The target was a carboxypeptidase regulatory-like domain-containing protein from a Deltaproteobacteria bacterium: MSFARLLAPLALLSAFTACFEKEVGCDDYAAASVQLALVNEAGDPVSGASVIATTEDGDIVCEDWDSSGVYTCGYEVSGLFVITIEAEGYDPLELELEVGLTDDECHVETVQATVVLIAPAP

The starting binder was a 120-residue nanobody: QVQLQESGGGLVQAGGSLRLSCAASGRTSGIPYMAWFRQTPGKEREFVAAIDLPGHVTLYADSVKGRLTISRGNAKNTVSLQMNVLKPDDTAVYYCAAEDIFGPYYADYWGQGTQVTVSS

Predicted structure:
């Protein structure tokens, strides 16, 4: 089977290779690297926090797009994340976690964690 | 150099509950995270849940969210796994683990495992 050296616009790779033969294509979606649900001791969501993830490639501001208390730290970034969490009225917290890849290495496997923020002792 | 001892496994009917415990001993300073994994015969170990030592950060596998709860135990360097609404698919050897880096992928230290059997 002669595949022509046709370099006409390769703007689109086939998305579905379930019946794989020759070419491995990845899906076009971008997986979140880390999602953190921040809650207080009562279990209520905490929005408005400053959440910064430091990675080998630089810092990522983790975004709570809809003020739900769920912070997304990057897309398709793997490796070690050092995440610093600061929210008014709560003790700061730092955690280290690792984001791996899916078996086919096309996407990160999203790490979804819940973080309980603790108010300072009175 | 870290030793992990699981307890609390056993036989339970579907819909029932069990509480697993794990105690860490030996050189435990600098081990920030503990976790539970499980394994059925012929399959690789699968992540269940992880917790940091203060008990502030938790991570769960999707298959167990809402039914299994990891928490810090009452004694120093212990964790518990509360298992509710158990299903036959939860039948496995449950391993306690200690991790240097938080995550569902691997652990640095492993216990010997405790059998959980859920009858239909």
């Amino acid at each position: 089977m002669s595949f022509a050296r046709l370099l006409a616009p390769l703007a689109l790779l086939s998305a579905f290779t379930a019946c794989f033969e020759k070419e491995v294509g990845c899906d076009d979606y971008a997986a979140a690297s880390v999602q953190l649900a921040l809650v207080n001791e009562a279990g209520d969501p905490v929005s408005g926090a400053s959440v910064i993830a430091t990675t080998e490639d630089g810092d990522i501001v983790c975004e709570d797009w809809d003020s739900s208390g769920v912070y997304t730290c990057g897309y398709e970034v793997s490796g070690l994340f050092v995440i610093t969490i600061e929210a008014e009225g709560y003790d700061p917290l730092e955690l280290e976690l690792e984001v791996g890849l899916t078996d086919d290495e096309c996407h990160v496997e999203t790490v979804q964690a819940t973080v309980v923020l603790i108010a300072p002792a009175p | 150099q870290v030793q992990l001892q699981e307890s609390g496994g056993g036989l339970v009917q579907a819909g029932g509950s069990l509480r697993l415990s794990c105690a860490a001993s030996g050189r435990t300073s600098g081990i920030p995270y503990m976790a539970w994994f499980r394994q059925t015969p012929g399959k690789e170990r699968e992540f269940v849940a992880a917790i940091d030592l203060p008990g502030h950060v938790t991570l769960y596998a999707d298959s167990v969210k809402g039914r299994l709860t990891i928490s810090r135990g009452n004694a120093k360097n212990t964790v518990s796994l509360q298992m509710n609404v158990l299903k036959p698919d939860d039948t496995a050897v449950y391993y306690c683990a200690a991790e240097d880096i938080f995550g569902p992928y691997y652990a640095d230290y492993w216990g010997q495992g405790t059998q959980v059997t859920v009858s239909s």

The site lay mainly along two stretches of target strand, around Leu93 to Glu98 and Val111 to Val116, which offered hydrophobic side chains and backbone groups free to hydrogen-bond. The nanobody met them mostly with its CDR2 and CDR3 loops. Residues are numbered sequentially along each chain, not by an antibody scheme.

Every structure and outcome here came from computer prediction, with nothing measured in an assay.

## Leucine at 56

The binder carrying leucine in place of His56 was predicted to fall far short of the starting design. In CDR2, His56 had rested against the target's Ile118 and shared a backbone hydrogen bond with its Val116. Leucine has the same backbone groups, but the mutant could not be placed reliably on the target, which suggested that the side chain mattered too.

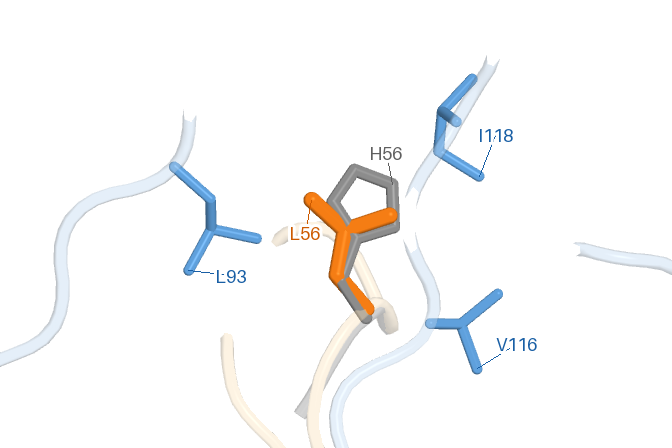
Leucine (orange) in place of His56 (gray), overlaid on the earlier pose, with target Leu93, Val116 and Ile118 in blue. Dashes in these pictures mark polar contacts in a single prediction; the text goes by what most predictions agree on, which may be fewer bonds.

## Asparagine at 58

With asparagine in place of Thr58, modelled binding was far looser than at the start. Thr58 had paired its backbone with that of the target's Thr114, and no dependable pose emerged without it. Threonine's branched side chain favors an extended strand, so asparagine may have supported that pairing less well.

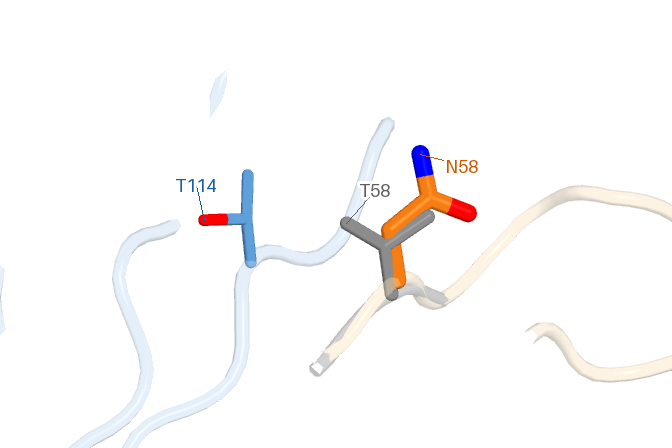
Asparagine in place of Thr58, overlaid on the earlier pose beside target Thr114.

## Serine at 106

Serine in place of Tyr106 left predicted binding about where it was. The CDR3 tyrosine had hydrogen-bonded to the target's Glu98, whereas serine made no lasting contact. That bond appeared dispensable, but with nothing gained, the starting design stayed.

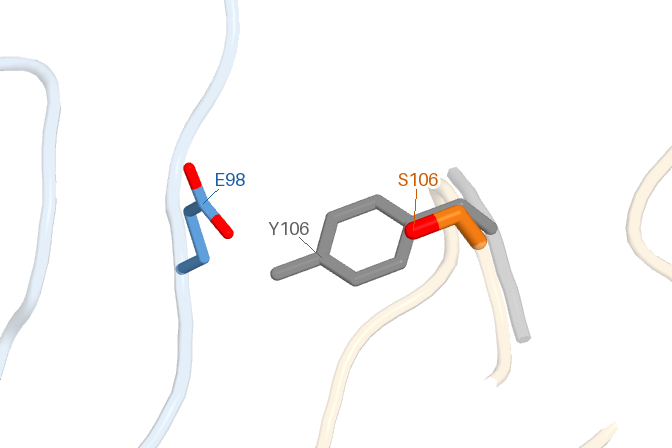
Serine in place of Tyr106, with target Glu98.

## Positions 56, 58 and 59

Tryptophan in place of His56, tyrosine in place of Thr58 and serine in place of Leu59 together produced far weaker computed binding. The original residues had lined the target from Val111 to Ile118, and the mutant had no convincing pose. Added bulk or lost hydrophobic contact could have been responsible, but no single change could be blamed.

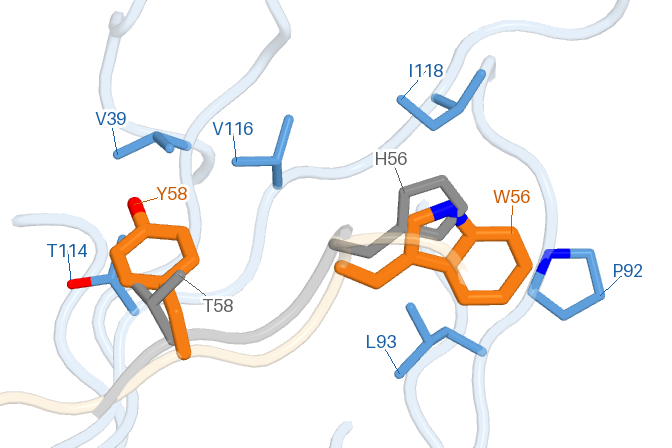
Tryptophan in place of His56 and tyrosine in place of Thr58, overlaid on the earlier pose near target Leu93, Thr114, Val116 and Ile118.

## Phenylalanine at 33

Once it had phenylalanine in place of Tyr33, the binder was expected to hold the target far more loosely. This CDR1 tyrosine had hydrogen-bonded to the backbone of the target's Glu96. Phenylalanine lacks only the hydroxyl, yet the binder's placement became uncertain, pointing to that bond as an anchor.

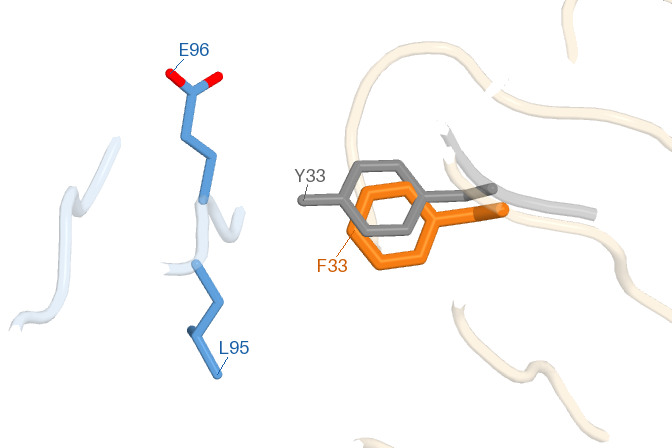
Phenylalanine in place of Tyr33, with target Leu95 and Glu96.

## Arginine at 105

The mutant with arginine in place of Tyr105 outperformed the starting design in predicted binding. Tyrosine had lain across the target's Glu98, Val99 and Gly100, hydrogen-bonding to the Gly100 backbone. Arginine still touched Gly100, but bonded to the backbone of the target's Leu101 and formed a salt bridge with its Glu109. A long, positive side chain plausibly suited this acidic loop, and the mutant became the best design so far.

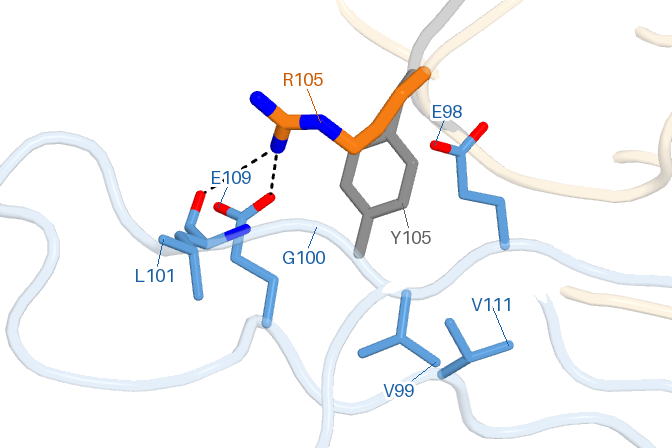
Arginine in place of Tyr105, with target Glu98, Gly100, Leu101 and Glu109.

## Histidine at 102

With histidine in place of Phe102, the binder was modelled as far looser than the best design so far. Phe102 had covered the target's Leu95 and Leu97 while making backbone hydrogen bonds to Glu96 and Glu98. Histidine only grazed Glu98, and the pose shifted: the binder's Pro104 met target Leu97, while its Tyr33, Val57 and Ile101 lost hydrophobic contacts. The more polar ring probably suited this oily patch poorly.

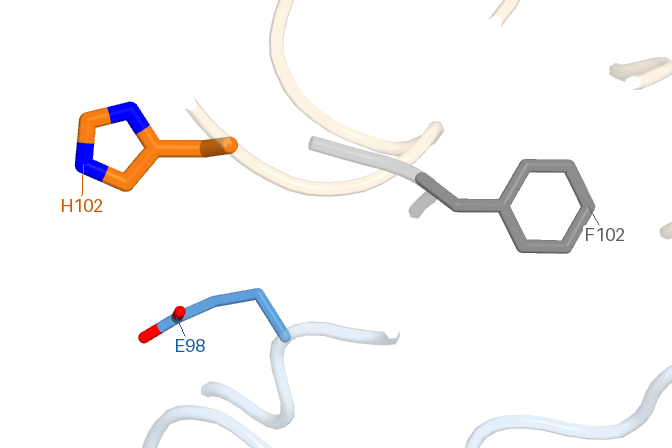
Histidine in place of Phe102 near target Glu98, with the old binder overlaid on the new pose.

## Leucine at 56, with Arg105

Leucine in place of His56, now in the design carrying Arg105, pushed predicted binding sharply downward. Histidine's contacts with the target's Val116 and Ile118 again gave way to an unresolved pose. The new salt bridge apparently could not compensate.

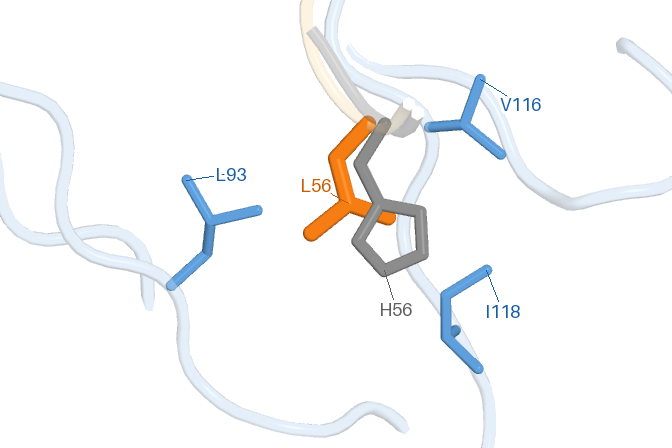
Leucine in place of His56, overlaid on the earlier pose with target Leu93, Val116 and Ile118.

## Glycine at 56

Glycine in place of His56 produced far looser computed binding than the best design so far. The binder sat differently, and glycine held neither the target's Val116 nor its Ile118. Removing the side chain may have both cost packing and made the loop too flexible.

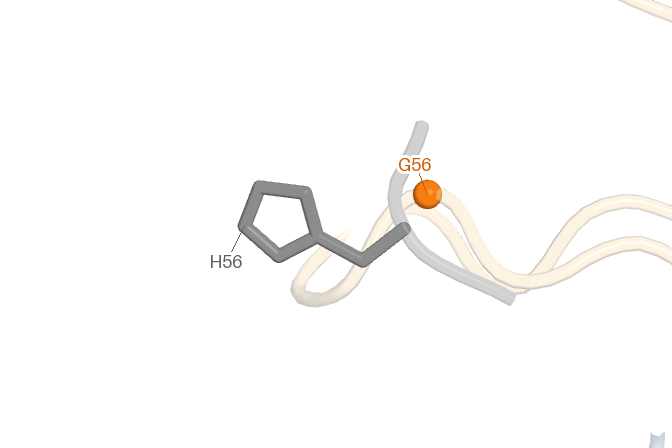
Glycine in place of His56, with the old binder overlaid on the new pose and no target residue near enough to draw.

## Glutamate at 59

Given glutamate in place of Leu59, the nanobody was predicted to bind far more weakly. Leucine had nestled against the target's Val111 and Gln112, and the mutant yielded no trustworthy pose. A negative charge was probably costly beside a valine, especially on an already acidic target.

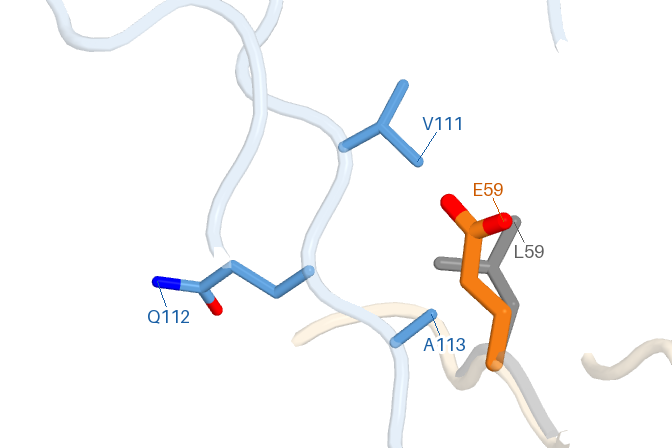
Glutamate in place of Leu59, overlaid on the earlier pose with target Val111, Gln112 and Ala113.

## Phenylalanine at 56

The binder carrying phenylalanine in place of His56 trailed the best design so far by a wide margin in modelled binding. Where histidine had met the target's Val116 and Ile118, no reliable arrangement remained. An aromatic ring alone seemed insufficient, though the contacts did not explain what set histidine apart.

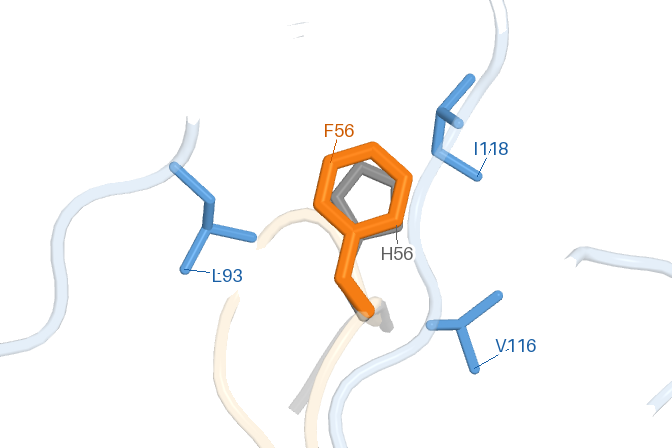
Phenylalanine in place of His56, overlaid on the earlier pose with target Leu93, Val116 and Ile118.

## Positions 31, 102 and 104

With threonine in place of Ile31, leucine in place of Phe102 and glutamine in place of Pro104, predicted binding was tighter, and all three changes were carried forward. Position 31 had no stable target contact before or after. Leu102 kept the backbone bonds to the target's Glu96 and Glu98 and the packing against Leu97, though both it and the binder's Tyr33 lost touch with target Leu95. Gln104 settled against the target's Val111, which proline had only brushed. That closer fit may have helped, but the changes were not tested separately.

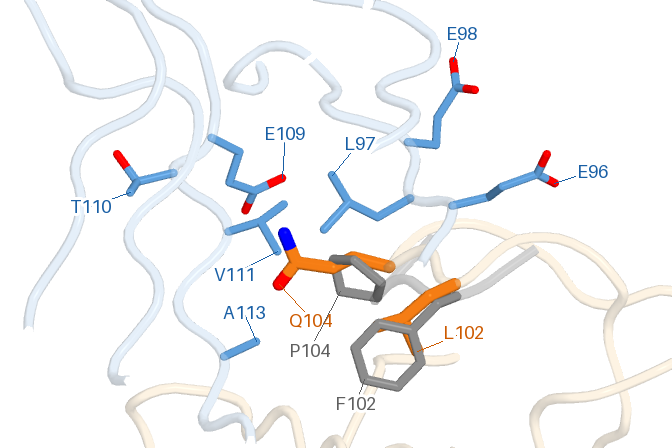
Leucine in place of Phe102 and glutamine in place of Pro104, with target Glu96, Leu97, Glu98 and Val111.

## Aspartate at 101

Aspartate in place of Ile101 moved computed binding downward. Isoleucine had leaned on the target's Leu80, Leu97 and Glu98. Aspartate touched Leu80 and Glu96, but lost Leu97 and brought its negative charge close to Glu98. Repulsion and poorer hydrophobic packing probably both contributed.

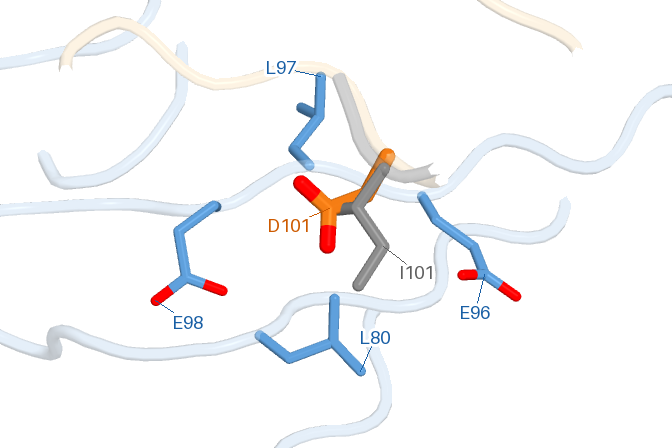
Aspartate in place of Ile101, with target Leu80, Glu96, Leu97 and Glu98.

## Positions 102, 103 and 105

Proline in place of Leu102, serine in place of Gly103 and phenylalanine in place of Arg105 gave looser predicted binding than the best design so far. Proline, which has no backbone NH to donate, kept the bond to the target's Glu98 but lost Glu96 and Leu97. Serine, like glycine, only skimmed Glu98. Phenylalanine lay against the target's Gly100, giving up arginine's bond to Leu101 and its salt bridges, which by then reached both Asp103 and Glu109. The binder's Tyr33 and Val57 also lost contacts, leaving several possible causes.

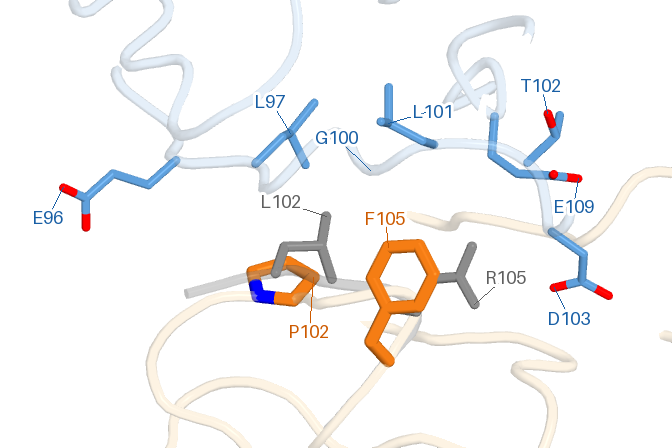
Phenylalanine in place of Arg105 and proline in place of Leu102, with target Glu96, Leu97, Gly100, Asp103 and Glu109.

## Positions 59, 101 and 105

Once it had isoleucine in place of Leu59, leucine in place of Ile101 and aspartate in place of Arg105, the binder was expected to bind far more loosely. Ile59 kept the target's Ala113 but lost Val111. The new leucine kept target Leu80 and traded Leu97 and Glu98 for Glu96. Asp105 made no persistent contact where arginine had bridged to the target's Asp103 and Glu109. Charge reversal was a natural suspect, though this mutant did not isolate it.

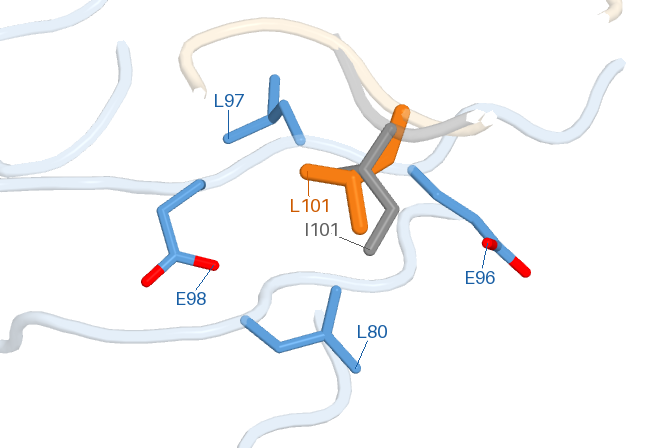
Leucine in place of Ile101, with target Leu80, Glu96, Leu97 and Glu98.

## Methionine at 102

The binder carrying methionine in place of Leu102 outperformed the best design so far in predicted binding, and the change was kept. Like leucine, methionine made backbone bonds to the target's Glu96 and Glu98 and pressed against Leu97. Next door, the binder's Ile101 gained contact with target Glu96. A flexible, unbranched side chain may have let the loop settle better, though such similar contacts did not fully explain the gain.

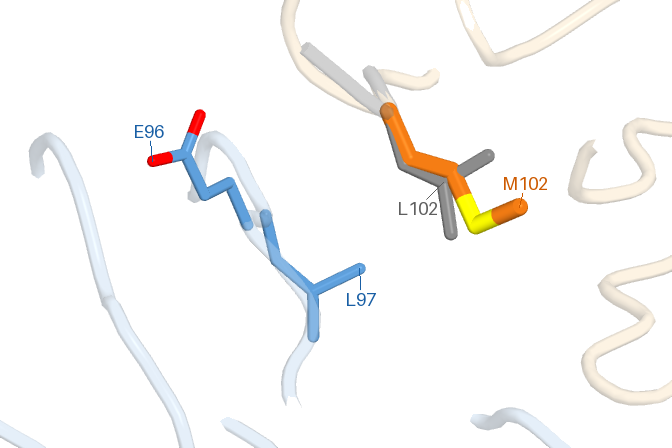
Methionine in place of Leu102, with target Glu96 and Leu97.

## What this target wanted

The best design overall carried Thr31, Met102, Gln104 and Arg105, and was predicted to bind far better than the start, with a confidently modelled interface: QVQLQESGGGLVQAGGSLRLSCAASGRTSGTPYMAWFRQTPGKEREFVAAIDLPGHVTLYADSVKGRLTISRGNAKNTVSLQMNVLKPDDTAVYYCAAEDIMGQRYADYWGQGTQVTVSS

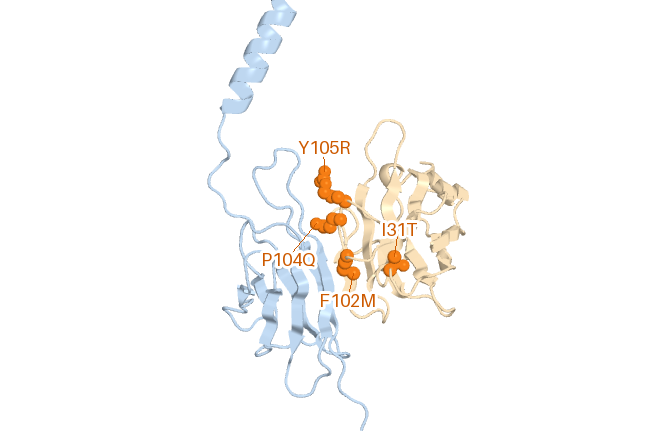
The whole final complex, with the target pale blue, the binder pale orange and the side chains changed from the start as orange spheres.

The predictions favored a binder that paired its backbone with both target strands and covered the hydrophobic side chains nearby. In CDR2, that meant keeping His56 and Thr58 opposite the target's Val116 and Thr114, with nonpolar Val57 and Leu59 alongside. In CDR1, it meant Tyr33 with its hydroxyl. Val57 and the framework's Lys65, which bonded to target Gln112, were never varied.

In CDR3, the predictions favored hydrophobic residues over the target's Leu80 and Leu97: isoleucine at 101 and methionine at 102, where leucine and phenylalanine also preserved the backbone pairing. Gln104 ended up bonded to the backbone of target Thr110, though its own contribution was not isolated. Position 105 did best with positively charged arginine facing the target's Asp103 and Glu109, while Tyr106 seemed expendable.

The changes to avoid, by these predictions, were replacing the binder's His56 or Thr58, removing the Tyr33 hydroxyl, putting a polar ring at 102, and adding negative charge at 59, 101 or probably 105.